# Reading a minibinder's interface with VapC

The starting design is a 72-residue minibinder that lays its second and third helices against the ribonuclease VapC from Bosea sp. CRIB-10.

Target sequence: MTGMAVVDASVAMKWFIDEEDVDKAELLLRSRELIAPAIILSEVGNGLWSKRGTSNIDRDLGRDLIGELPQLLKEIVPIEGLMRDATQFAFDLDRPIYDCIYLALAIQRRLPLVTADKRFIGKLDGQDFAIPVIALPRYQP

Starting binder sequence: MEEYREKAARVLEEIIERLEEKAERTGEPISRQFIRIHRILAIRLEFALDRGDPEYVEVVISIAEKVIEAIQ

This is the structural model for those sequences.
């Protein structure tokens, strides 16, 4: 339990793209074992595609690296066991299911969730999920 | 583990050498994405070495070798 965290695509994108708070995304990767639900793969792949015109993406590198993303993580968790809780959270928080899958994993594993998505963090303020939800800019080991 | 540290250092150096050679050949600056990836691989190699996990060191070296192949 100690020393692991759940990360989402907003954090993982900073490993591949030079964006805000890349130093904190690096610190996280240096200091903790990381897990994520399997949807992170499609979300990072979509993120690379979405930024193709503004971030000078090397398409062959992006294609090859998405296949290796699981190797940077301790565990990629299948989503079927997360979906009941994630669906409840999506309705309760009025958020798309995609964000809530990460929250469900963090709660089920009793691990912190680290995210760079400011709107998702904003929806979580004042909520008690019995696990820390950490904004990436405030991450410390 | 010393052998693994040497191998990790060599593969990371080769990435930089290949990126510099490409930039000199093409007249283009080194790709920011490749610089990011090099840094991430260095972080994971140090993580694996510090834990004494030679199997994971080899996994990350394999990724680094694929990055080298991608530098044209």
């Amino acid at each position: 339990m100690t020393g692991m965290a759940v990360v989402d695509a907003s954090v993982a994108m900073k490993w591949f793209i030079d964006e805000e708070d890349v130093d904190k995304a690096e610190l996280l990767l240096r200091s903790r074992e990381l897990i994520a639900p399997a949807i992170i793969l499609s979300e990072v792949g979509n993120g690379l595609w979405s930024k193709r015109g503004t971030s000078n993406i090397d398409r062959d590198l992006g294609r090859d690296l998405i296949g290796e993303l699981p190797q940077l993580l301790k565990e990629i968790v299948p989503i079927e066991g997360l979906m009941r809780d994630a669906t409840q959270f999506a309705f309760d928080l009025d958020r798309p299911i995609y964000d809530c899958i990460y929250l469900a994993l963090a709660i089920q594993r009793r691990l912190p969730l680290v995210t760079a998505d400011k709107r998702f963090i904003g929806k979580l303020d004042g909520q008690d999920f019995a696990i820390p939800v950490i904004a990436l800019p405030r991450y410390q080991p | 583990m010393e052998e693994y540290r040497e191998k990790a250092a060599r593969v990371l150096e080769e990435i930089i050498e290949r990126l510099e050679e490409k930039a000199e050949r093409t007249g283009e600056p080194i790709s920011r994405q490749f610089i990011r990836i090099h840094r991430i691989l260095a972080i994971r190699l140090e993580f694996a070495l510090d834990r004494g996990d030679p199997e994971y060191v080899e996994v990350v070296i394999s990724i680094a070798e694929k990055v080298i192949e991608a530098i044209q």

Helix 2 sets binder I37, I40 and I43 against a nonpolar patch that includes target W15, F16, L29 and L72, while binder R36 and R39 pair with target E26. Helix 3 runs past target E68 and Q71.

Every structure and binding outcome here is a computer prediction, with no measurement behind it. Each step mutates the baseline, meaning the best design so far, and is compared with it.

## Step 1: R39K

Q: Binder R39, on helix 2, lies against target E26 and forms a salt bridge with it. What does lysine do here?

A: Predicted binding is much weaker, and the baseline stays. The variant has no reliable placement on the target, so the cause is unclear. Keeping the positive charge is evidently not enough.

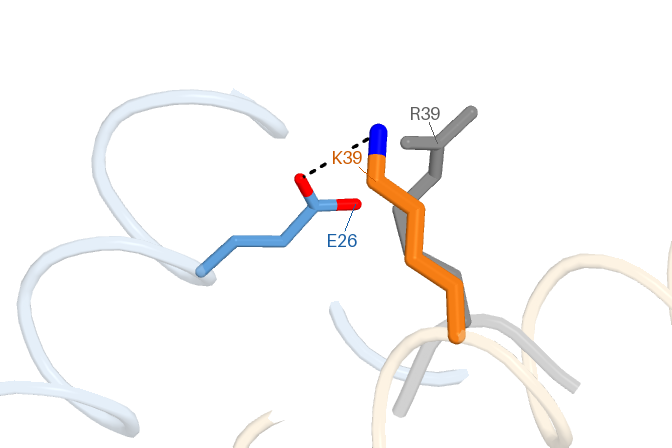
R39K beside target E26, with the old side chain gray, the new one orange and the target blue. In every panel, a dashed line is a polar contact in that particular model; the discussion ignores those that don't recur across predictions.

## Step 2: R39E

Q: What if R39, the partner of target E26, becomes a negatively charged glutamate?

A: Predicted binding is about the same, so R39 remains. E39 puts like charges together, but binder R36, I37 and V67 gain contacts with target W15, I57 and L61, respectively. These may compensate, and this salt bridge appears dispensable.

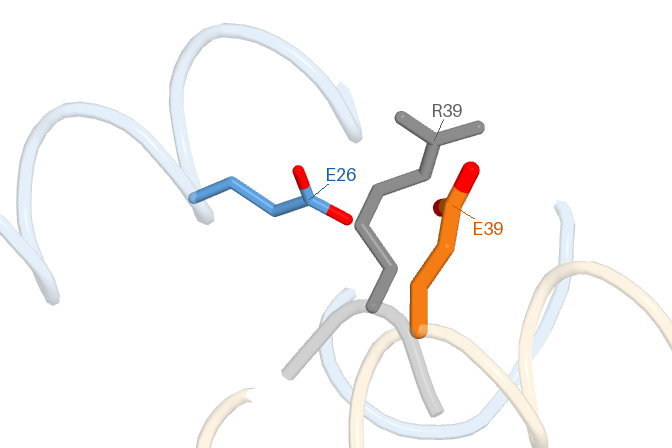
R39E beside target E26.

## Step 3: I40F

Q: Binder I40 nestles against target W15, L29 and L72. How does a larger, aromatic side chain fare?

A: It is expected to hurt, and I40 stays. F40 keeps those neighbours and adds target F16, so the contacts alone do not explain the decline. The rigid ring may fit this patch less comfortably.

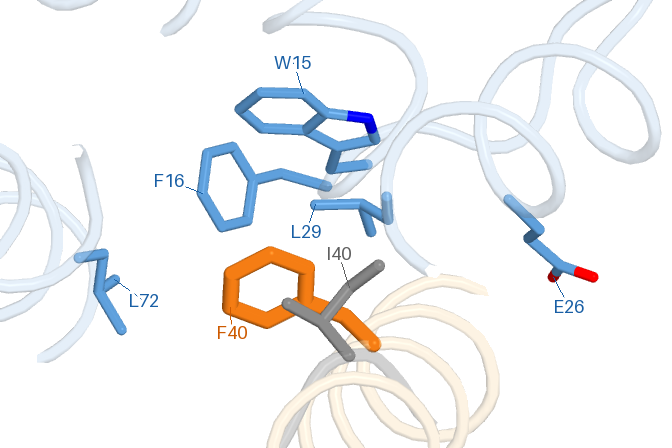
I40F among target W15, F16, E26, L29 and L72.

## Step 4: I43E

Q: Binder I43 rests on target E26, L29 and R30. What happens with glutamate in its place?

A: Predicted binding weakens sharply, leaving the baseline as it is. E43 only grazes target R30, and binder R36 loses target I17 and D18. Trading nonpolar cover over target L29 for a negative charge near target E26 is probably costly.

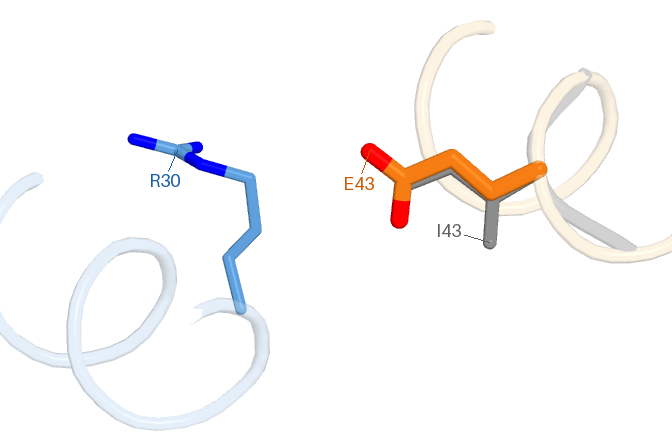
I43E near target R30, with the binders superimposed.

## Step 5: I63N

Q: On helix 3, binder I63 leans on target E68. What follows from a change to the small, polar asparagine?

A: This is expected to hurt badly and is dropped. No dependable pose emerges. Asparagine offers less nonpolar surface and is a poor helix former, either of which could matter.

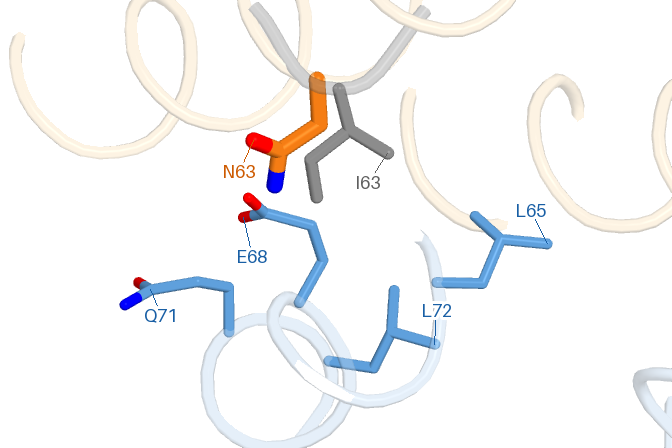
I63N placed on the baseline pose, near target L65, E68, Q71 and L72.

## Step 6: R36M

Q: Binder R36 hydrogen-bonds to the backbone of target K14, touches target F16, I17, D18 and V22, and pairs with target E26. How does methionine compare?

A: Predicted binding is weaker, so arginine stays. M36 still touches target F16, I17 and D18, but the hydrogen bond, salt bridge and target V22 contact disappear. This spot seems to reward a charged tip as well as a long chain.

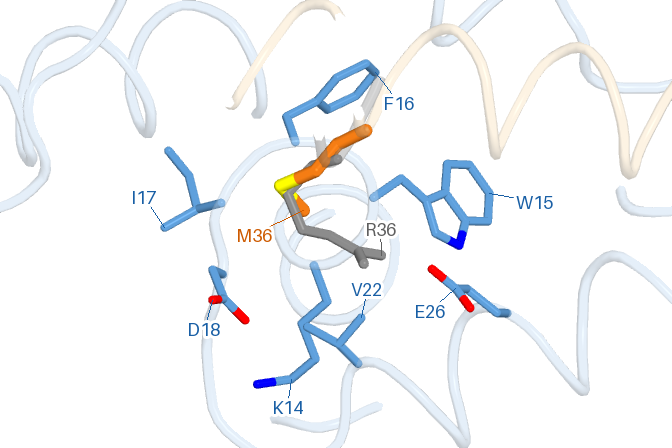
R36M among target K14, W15, F16, I17, D18, V22 and E26.

## Step 7: R36Y and A70G

Q: Binder R36 spans target F16 to E26, while binder A70, on helix 3, just brushes target L61. What do tyrosine at 36 and glycine at 70 do together?

A: The pair is expected to hurt greatly, and neither is kept. The binder's placement becomes uncertain. Tyrosine cannot supply the salt bridge and glycine tends to loosen helices, but their effects cannot be separated.

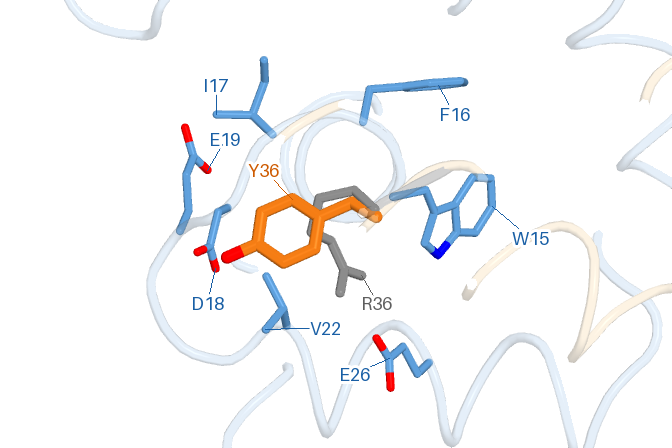
R36Y placed on the baseline pose, near target W15, F16, I17, D18, V22 and E26.

## Step 8: R39L

Q: What if binder R39 meets target E26 as an uncharged leucine?

A: Predicted binding is weaker, and the mutation is set aside. L39 still touches target E26 without the salt bridge, and binder R36 loses target D18. Since glutamate is tolerated and lysine is not, no simple charge rule explains position 39.

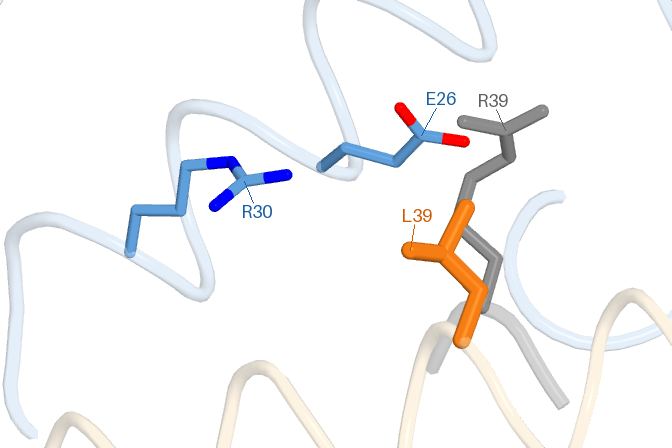
R39L beside target E26 and R30.

## Step 9: I43V and A70L

Q: Binder I43 touches target E26, L29 and R30, and binder A70 hardly reaches target L61. What comes of shrinking the first to valine and enlarging the second to leucine?

A: Predicted binding is stronger, and both mutations enter the baseline. V43 keeps target L29 and R30, while L70 reaches target D60, L61 and D64. Binder E46 also meets target R30. Leucine plausibly fills unused space, though neither mutation is tested alone.

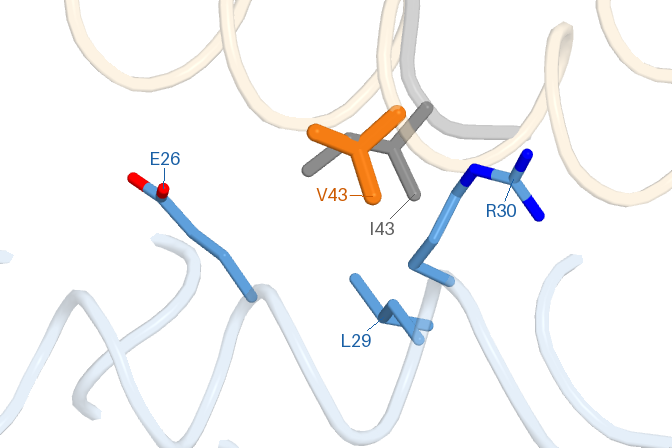
I43V beside target E26, L29 and R30.

## Step 10: R44H

Q: Binder R44, on helix 2, now touches target L29 and hydrogen-bonds to the backbone of target L29, R32 and L72. What does histidine make of this position?

A: Predicted binding is far weaker, so the baseline stands. The binder adopts a different pose, with H44 bonding to the backbone of target W15 and touching target F16 and L65. The short, polar ring probably cannot hold the earlier arrangement.

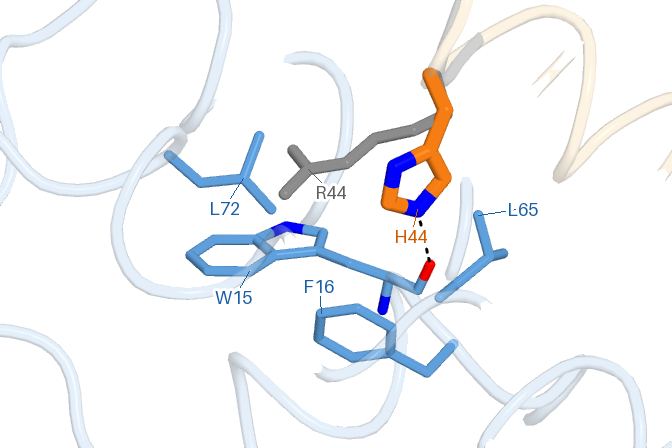
R44H near target W15, F16, L65 and L72, with the binders superimposed.

## Step 11: R44L

Q: And if R44, with its bonds to the target backbone, becomes leucine?

A: This is expected to help, and L44 joins the baseline. The pose shifts, setting L44 against target E68 and L72. Binder Q33 trades the backbone of target D58 for that of target F16 and D18, and binder R32 reaches target D18. Nonpolar packing and the new seating apparently outweigh the lost hydrogen bonds.

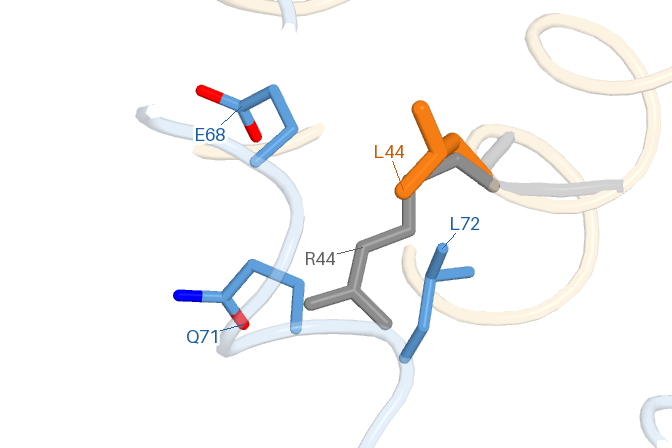
R44L near target E68, Q71 and L72, with the binders superimposed.

## Step 12: E14R

Q: Binder E14, on helix 1, has no lasting contact with the target. What does reversing its charge do?

A: Predicted binding drops steeply, and E14 is retained. R14 makes no lasting contact either, yet the pose shifts: binder Q33 returns to target D58, and binder R32 leaves target D18. The effect seems indirect, perhaps through the binder's overall charge or helix arrangement.

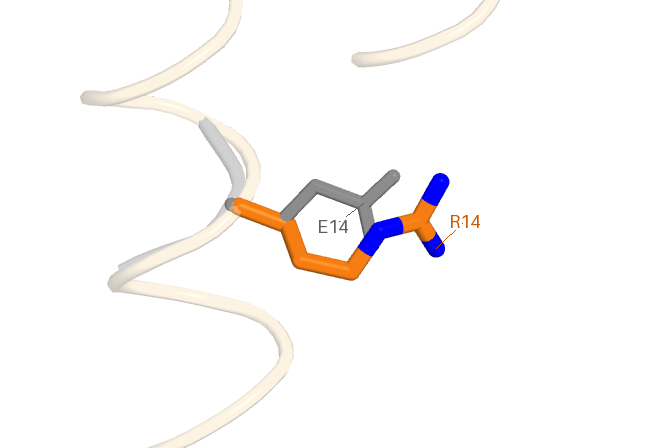
E14R with the binders superimposed and no target residue near enough to draw.

## Step 13: L44K

Q: Binder L44 sits against target E68 and L72. How does lysine do there?

A: It is expected to hurt considerably, so leucine stays. K44 touches target L29 and L72 and bonds to the latter's backbone, while a shift in pose pulls binder Q33 off target F16 and D18. Alongside arginine and histidine, this suggests that position 44 prefers a nonpolar side chain.

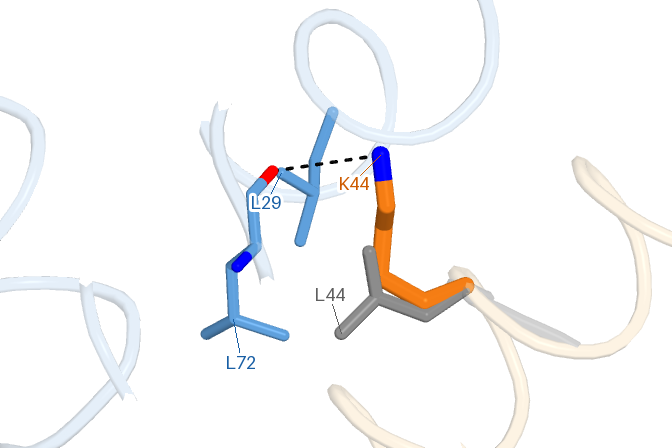
L44K near target L29 and L72, with the binders superimposed.

## Step 14: Y56Q

Q: Binder Y56, on helix 3, rests on target Q71. What changes with glutamine?

A: Predicted binding is stronger, and Q56 is carried forward. It keeps target Q71 and adds a hydrogen bond to target E68, although binder I37 loses target I57. An amide likely suits these polar neighbours better than a bulky ring does.

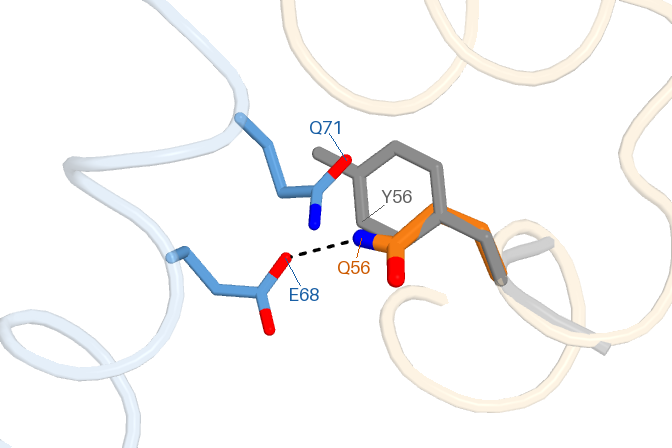
Y56Q beside target E68 and Q71.

## Step 15: R36Y and F47M

Q: Binder R36 now bonds to the backbone of target W15, lies along target W15 to D18 and V22, and pairs with target E26. Binder F47 covers target L29 and L72. What do tyrosine at 36 and methionine at 47 bring?

A: Predicted binding is much weaker, and both are discarded. Y36 retains only target D18 and V22, and M47 only target L72. Losing arginine's network fits the R36M result, but uncovering target L29 may contribute too.

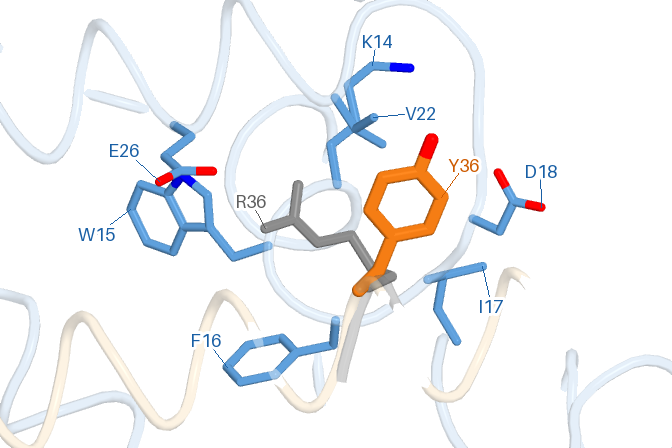
R36Y among target K14, W15, F16, I17, D18, V22 and E26.

## Step 16: Q56N

Q: Binder Q56 hydrogen-bonds to target E68 and touches target Q71. What if it is shortened to asparagine?

A: Predicted binding is essentially unchanged, and Q56 stays. N56 keeps both interactions, suggesting that the amide matters more than its reach. Elsewhere, binder Q33 gains a backbone hydrogen bond to target S55, while binder R51 loses one to target Q71.

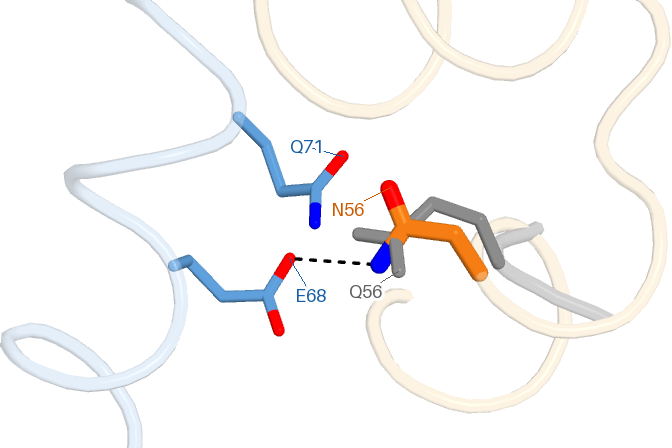
Q56N beside target E68 and Q71.

## The resulting design

The best design is the one from step 14, carrying I43V, R44L, Y56Q and A70L. Its interface is modelled with confidence, and its predicted binding is far stronger than that of the starting design.

Final binder sequence: MEEYREKAARVLEEIIERLEEKAERTGEPISRQFIRIHRILAVLLEFALDRGDPEQVEVVISIAEKVIELIQ

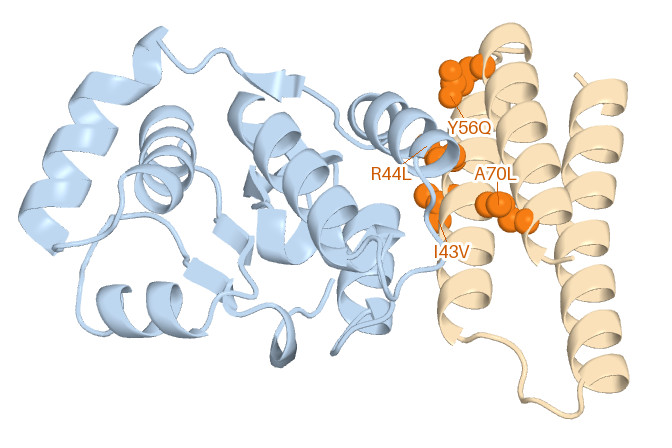
The whole final complex, with the target pale blue, the binder pale orange and side chains that differ from the start as orange spheres.

## What VapC wants from a binder

The predictions favor a nonpolar centre on helix 2, with binder I40, V43, L44 and F47 covering target W15, F16, L29 and L72. Beside it, they favor arginine at binder position 36, which combines packing, a backbone hydrogen bond and a salt bridge to target E26. Binder R32 and Q33 engage target D18, and R39 is worth keeping, although glutamate is tolerated there.

On helix 3, they favor an amide at binder position 56 for target E68 and Q71, and isoleucine at 63. Leucine at 70, against target L61, is supported only together with V43.

They argue against phenylalanine at binder position 40, glutamate at 43, polar or basic side chains at 44, asparagine at 63, lysine or leucine at 39, and removing arginine from 36. Even away from the interface, they disfavor reversing the charge of binder E14.